Student: The target is a bacterial transcription regulator TrmB N-terminal domain-containing protein.

Target sequence: MNNDHAKPSMNQEIFKLGFGVETISVYLLCCGLTDQGAVISTKNLLGVWNGKPEALYEGIKILEERNILLKIISDLEDKSVYKLTDIKSWKP

Starting nanobody, numbered sequentially along the chain: QVQLVESGGGLVQAGGSLRLSCAASGSTSSIYLMGWYRQAPGKQRELVAVIFLGLFTFYADSVEGRSTISSDNAKNTVYLQLSSLKPEDTAVYYCNAQTNGSESSGYAEQYWGQGTQVTVSS

This is the structural model for those sequences.
Amino acid sequence: MNNDHAKPSMNQEIFKLGFGVETISVYLLCCGLTDQGAVISTKNLLGVWNGKPEALYEGIKILEERNILLKIISDLEDKSVYKLTDIKSWKP
Amino acid sequence: QVQLVESGGGLVQAGGSLRLSCAASGSTSSIYLMGWYRQAPGKQRELVAVIFLGLFTFYADSVEGRSTISSDNAKNTVYLQLSSLKPEDTAVYYCNAQTNGSESSGYAEQYWGQGTQVTVSS
Repeated sequence: MNNDHAKPSMNQEIFKLGFGVETISVYLLCCGLTDQGAVISTKNLLGVWNGKPEALYEGIKILEERNILLKIISDLEDKSVYKLTDIKSWKP
Repeated sequence: QVQLVESGGGLVQAGGSLRLSCAASGSTSSIYLMGWYRQAPGKQRELVAVIFLGLFTFYADSVEGRSTISSDNAKNTVYLQLSSLKPEDTAVYYCNAQTNGSESSGYAEQYWGQGTQVTVSS
């Protein structure tokens, strides 16, 4: 595995926001996909998600509500695509 | 329902080391995140290090390479080893634990210790 990433996508502020374990896990999976050059999509997240799908969808919803995730494609075969935002856009 | 007790703070010379301990008691089986924050006089509280799910560690840039967070799950205790200490590390260090409780609400219940003072003299 490549461990020489100059700048991982994860921002430590995620731990300060009081999110539950599933929401933090969704965020970290989004960061992992980004660091691997993969698309953050509902399909890709479901492919790596170990819990109930409802918890994944709730985590995505919470991250969207706080502007941590931004939906950029919503009409692709019921598979949404997202991107991580800059810390400055996050709603505390 | 979770109580956190910090220990290990004190006065240390610059370049020295300290090991902080945080013992958790109560409903500890639901803890998924533990960590250390610090607050220096006149500054906002800042994250120092966290351990997620007892395995994944994350560190603030200011202590990267000079700190190690670890856990002893049998004792419900988390440690922060600080080395190469600088006067800038002087602060009250607080332990934090987050639990998922019995509901998956997407938000944590958070618990804080009372803090332990670390003073680094030049």

The structures and outcomes here are model predictions, so experiments might show something different.

The first step is Y32F+S105P. What happens?

Tutor: Binder Tyr32, in CDR1, hydrogen-bonds to target Phe19's backbone and rests against Gly20 and Val21, while Ser105, in CDR3, grazes target Ile62. Predicted affinity increases greatly, making this the reference, the design that later steps build on. Phe32 keeps the Gly20 and Val21 contacts without the hydrogen bond, and Pro105 meets target Glu58. Proline may stiffen the loop, but either replacement could be responsible.

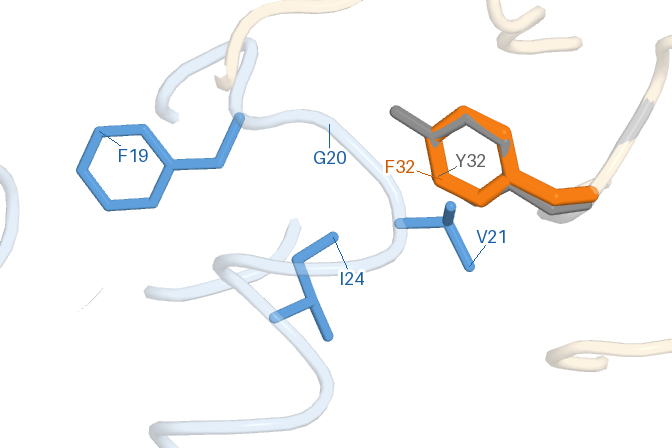
Y32F beside target Phe19, Gly20, Val21 and Ile24, with the old side chain gray, the new one orange and the target blue. These views use one predicted model apiece and draw its polar contacts as dashes; the text goes by what most predictions agree on, which may be fewer bonds.

Student: What about Y59T?

Tutor: Tyr59, in CDR2, hydrogen-bonds to target Gln12 through its backbone. The replacement is predicted to be harmless but brings no gain, so the reference stays. Thr59 makes the same bond, which presumably depends little on the side chain.

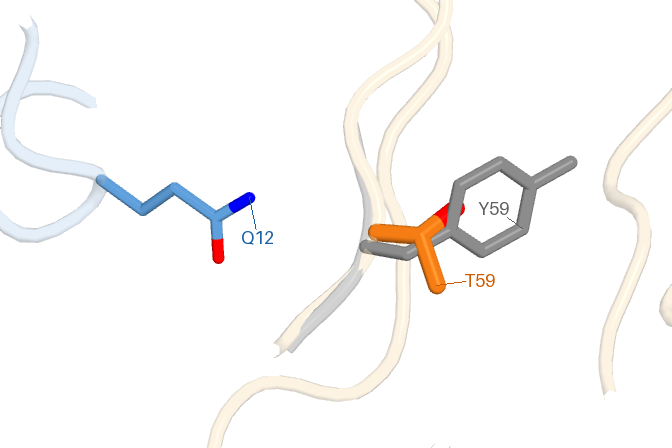
Y59T beside target Gln12.

Student: And F58Y+Q98R?

Tutor: Phe58, in CDR2, lies against target Met10, Phe15 and Leu28, and Gln98, in CDR3, hydrogen-bonds to Phe15's backbone. The pair underperforms in silico. Arg98 keeps that bond, but Tyr58 loses Leu28, and framework Tyr37 loses target Lys16. A hydroxyl may suit this greasy patch poorly, or arginine may be unwelcome near lysine.

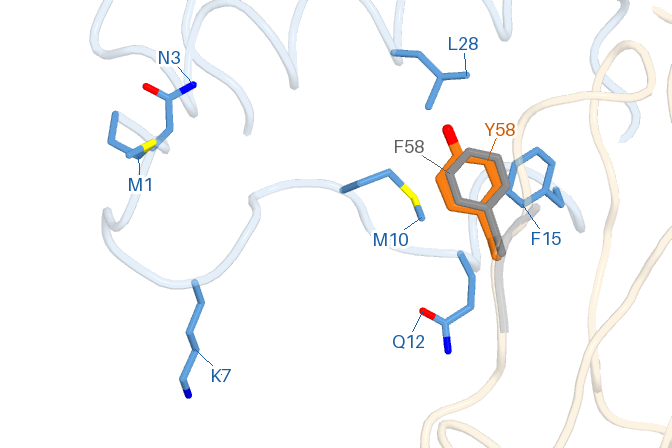
F58Y with target residues including Met10, Phe15 and Leu28.

Student: How does F32H+Q98R fare?

Tutor: Binder Phe32 covers target Gly20 and Val21, while Gln98 bonds to target Phe15. The modelled interaction gets much weaker. His32 retains only Val21. Arg98 keeps its bond and leans on Phe15, but binder Tyr37 and Tyr59 lose target Lys16 and Gln12, respectively. Both arginine designs lose the Lys16 contact, which casts suspicion on Q98R without isolating it.

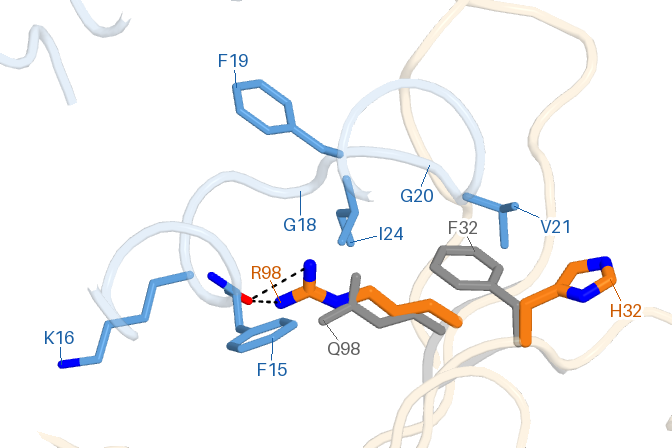
Q98R and F32H with target Phe15, Lys16, Gly20 and Val21.

Student: What does G101D do?

Tutor: Gly101, in CDR3, has no lasting contact with the target. The replacement is expected to enhance affinity and joins the reference. Asp101 has no lasting contact either, but neighbouring Asn100 gains a hydrogen bond to target Glu22. Replacing flexible glycine may help position the loop.

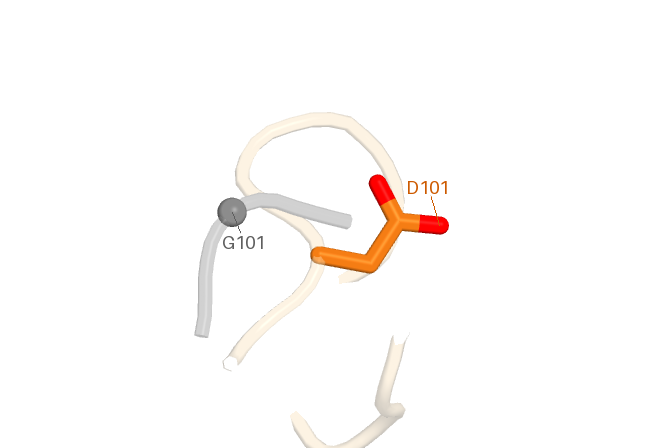
G101D, with no target residue close enough to draw.

Student: What comes of F32Y+A108S?

Tutor: Binder Phe32 now touches target Gly20, Val21 and Ile24, and Ala108, in CDR3, pairs backbone to backbone with target Gly18. Predicted affinity decreases. Tyr32 regains the bond to target Phe19 but loses Ile24, while Ser108 adds bonding and packing with Gly18. Extra hydrogen bonds need not pay, perhaps because polar groups must first shed water.

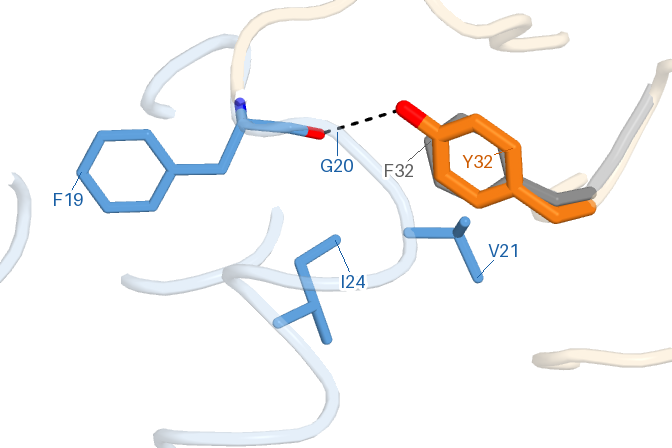
F32Y beside target Phe19, Gly20, Val21 and Ile24.

Student: And M34R+T99V?

Tutor: Neither Met34 in CDR1 nor Thr99 in CDR3 steadily touches the target. The pair outperforms the reference in silico, and both are carried forward. The new residues also stay off the target, but Leu53, in CDR2, now reaches target Val21. That suggests an indirect effect on loop shape.

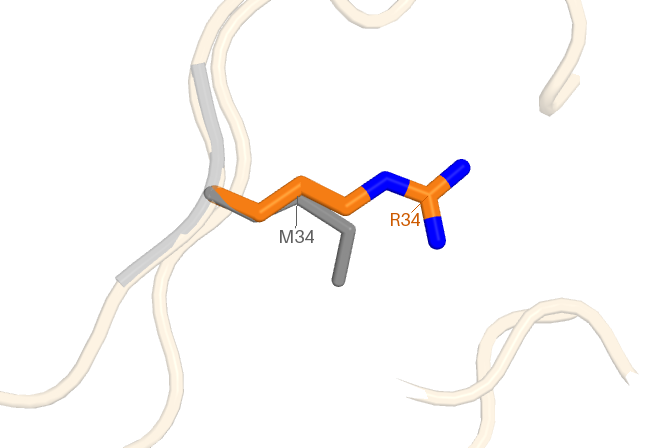
M34R, with no target residue near enough to show.

Student: What happens with Y107F+A108G?

Tutor: Tyr107, in CDR3, sits against target Phe19 and Ile62, and Ala108 pairs with target Gly18. Predicted affinity decreases sharply. Phe107 trades Ile62 for target Gly20, and Gly108 loses the backbone bond. Glycine may loosen this stretch, though the missing hydroxyl could also matter.

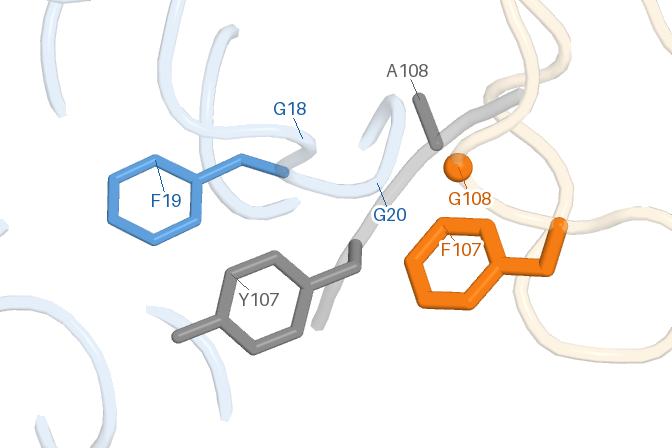
Y107F and A108G near target Gly18, Phe19 and Gly20, with the old binder laid onto the new pose.

Student: And A108W alone?

Tutor: Binder Ala108 holds that backbone bond to target Gly18. Tryptophan is predicted to be very harmful. The binder can no longer be placed reliably, so its contacts are unknown. Probably so large a ring cannot fit where the backbones meet.

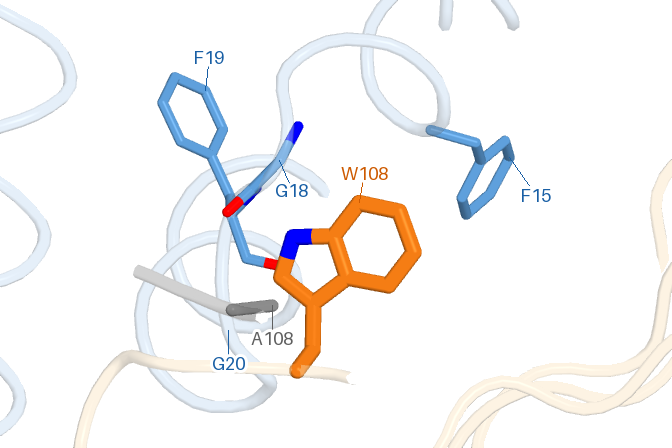
A108W with target Phe15, Gly18, Phe19 and Gly20.

Student: How about F32Y+Q110H?

Tutor: Binder Phe32 contacts target Gly20, Val21 and Ile24, while Gln110, in CDR3, brushes target Lys16 and Gly18. This design underperforms by a wide margin in silico. Tyr32 again exchanges Ile24 for the Phe19 bond, and His110 only skims Gly18. Framework Leu47 shifts from target Gln12 and Phe15 to Lys16, and binder Leu53 leaves Val21. The binder may sit less snugly overall.

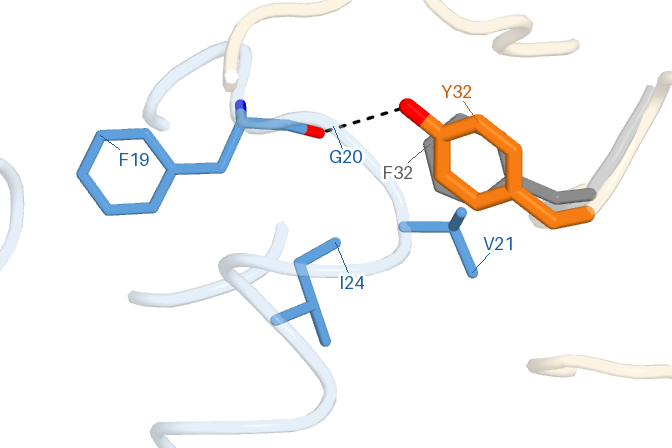
F32Y with target Phe19, Gly20, Val21 and Ile24.

Student: What does N100Y+A108N do?

Tutor: Binder Asn100 hydrogen-bonds to target Glu22 and the Val21 backbone, and Ala108 to target Gly18. The modelled interaction gets far weaker. Tyr100 rests on Val21 with neither bond, while Asn108 keeps its pairing and adds contacts with target Gly18 and Phe19. Losing Asn100's bonds is a plausible cause, as is crowding at 108.

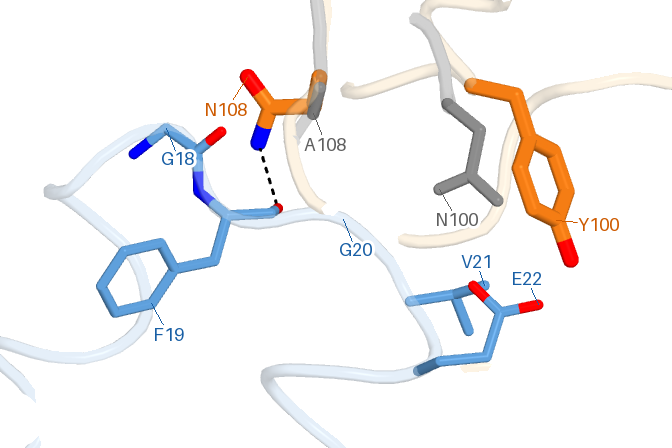
A108N and N100Y along target Gly18 to Glu22.

Student: And R34M+E103D?

Tutor: Binder Arg34 and Glu103, the latter in CDR3, both lack stable target contacts. Predicted affinity is essentially unchanged, and the reference stands. Met34 and Asp103 make none either. Since arginine seems dispensable, Val99 may explain the earlier gain, although E103D clouds the comparison.

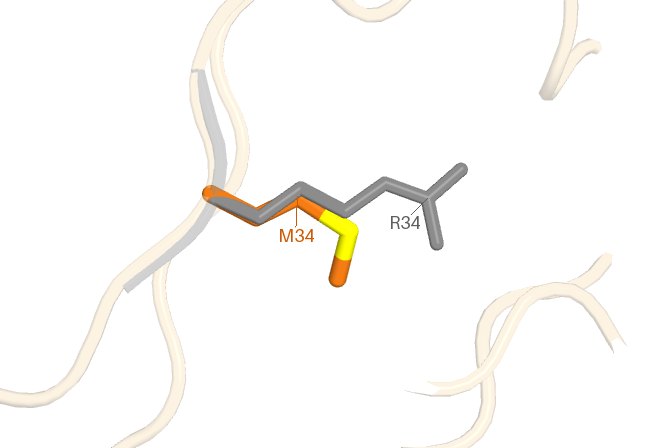
R34M, with no target residue within drawing range.

Student: What about F58Y+G106S?

Tutor: Binder Phe58 touches target Met10 and Phe15, and the backbone of Gly106, in CDR3, hydrogen-bonds to target Gly20 and Thr23. The pair is expected to reduce affinity. Those contacts all survive, and Tyr58 picks up target Gln12 as binder Leu47 loses it. The contacts don't explain the decline.

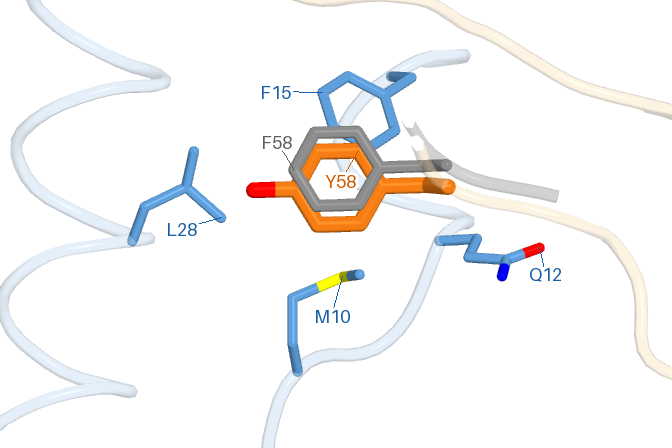
F58Y among target Met10, Gln12, Phe15 and Leu28.

Student: How does V99T+N100D turn out?

Tutor: Binder Val99 has no steady partner on the target, while Asn100 bonds to target Val21 and Glu22. The modelled interaction gets weaker. Thr99 stays out of contact, and Asp100 keeps the Val21 bond but puts a negative charge beside Glu22. Repulsion is likely, and losing valine may contribute.

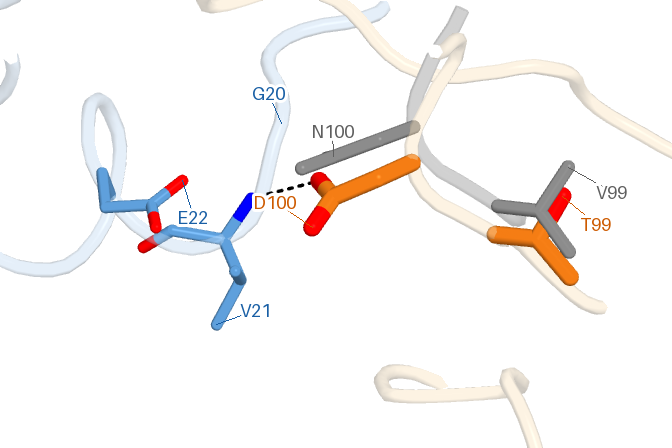
N100D and V99T near target Gly20, Val21 and Glu22.

Student: And F32H+A108S?

Tutor: Binder Phe32 lies over target Gly20, Val21 and Ile24, with Ala108 bonded to target Gly18. Predicted affinity holds about level, so the reference remains. His32 loses Ile24, but both new residues bond to target Phe19's backbone. Histidine thus seems tolerable here, adding to the suspicion of Q98R in the earlier pair.

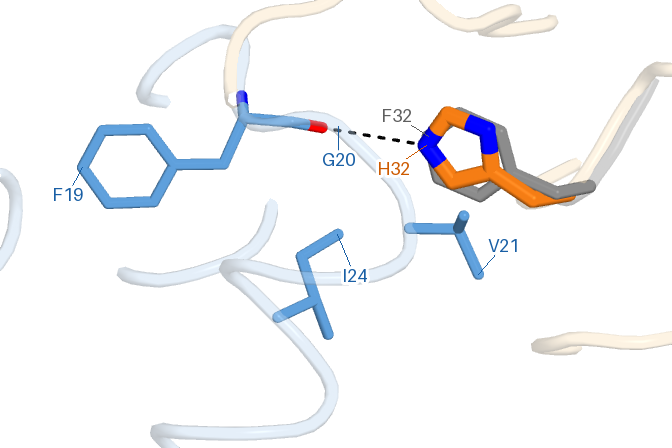
F32H beside target Phe19, Gly20, Val21 and Ile24.

Student: What follows from F32W+G106L?

Tutor: Binder Phe32 has those same contacts, and Gly106 bonds to target Gly20 and Thr23. The pair is expected to reduce affinity greatly. Trp32 preserves its contacts. Leu106 reaches target Glu58 but loses Thr23, and binder Tyr107 comes off target Phe19. Added bulk may displace CDR3, though tryptophan could share the blame.

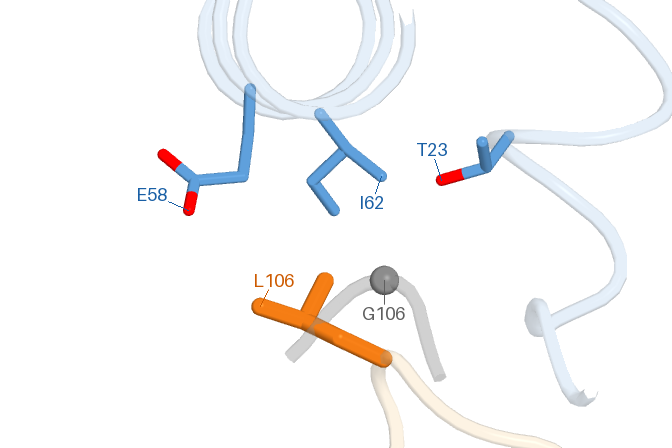
G106L with target Thr23, Glu58 and Ile62.

Student: And A108S by itself?

Tutor: Binder Ala108 offers just its backbone bond to target Gly18. Serine is predicted to be harmless, without improving on the reference. It adds hydrogen bonds to the backbones of target Gly18 and Phe19, which perhaps only replace bonds to water. This points to F32Y as the likely liability in F32Y+A108S.

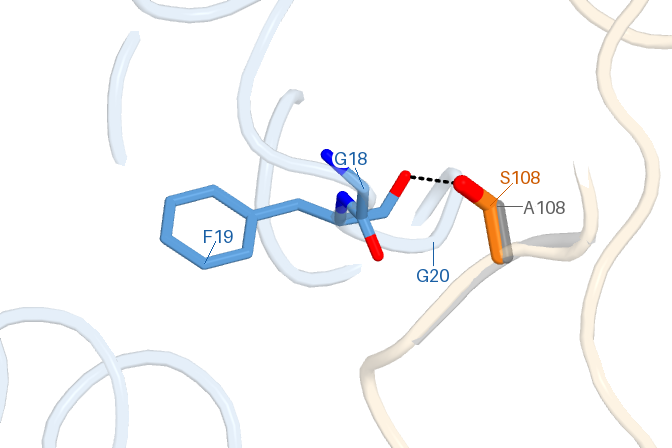
A108S beside target Gly18, Phe19 and Gly20.

Student: Which design comes out best overall?

Tutor: The one carrying Y32F+M34R+T99V+G101D+S105P. It far outperforms the start in silico, and its interface is modelled confidently.

Its sequence: QVQLVESGGGLVQAGGSLRLSCAASGSTSSIFLRGWYRQAPGKQRELVAVIFLGLFTFYADSVEGRSTISSDNAKNTVYLQLSSLKPEDTAVYYCNAQVNDSESPGYAEQYWGQGTQVTVSS

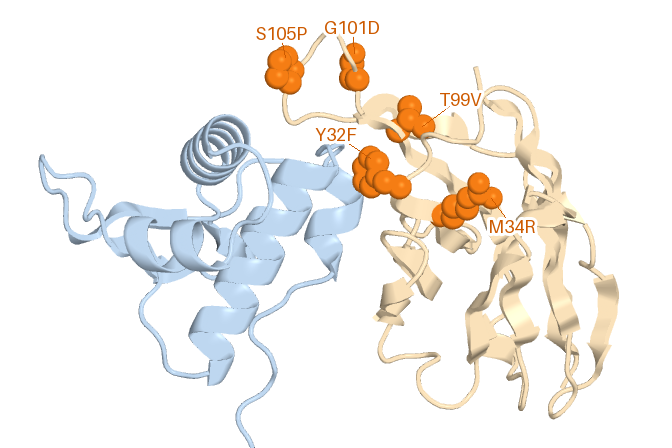
The final complex, with the target pale blue, the binder pale orange and side chains differing from the start as orange spheres.

Student: So what does this target want from a binder?

Tutor: The predictions favor hydrophobic cover for two patches. Binder Leu33, Leu47, Val50 and Phe58 surround target Phe15, while binder Phe32, Phe52 and Leu53 gather around target Val21. Phenylalanine is favored over tyrosine at 32 and 58, though that evidence comes from paired replacements, and histidine can be tolerated at 32.

They also favor a CDR3 lying close along target Gly18 to Thr23, with glycine at 106, tyrosine at 107 and alanine or serine at 108. Neutral amides suit binder positions 98 and 100, which bond to target Phe15 and Glu22, respectively. Asp101, and possibly Val99 and Pro105, appear to help by shaping the loop.

The predictions argue against bulk at 108 and probably 106, against like charges near target Lys16 or Glu22, and against assuming that another hydrogen bond makes a better design.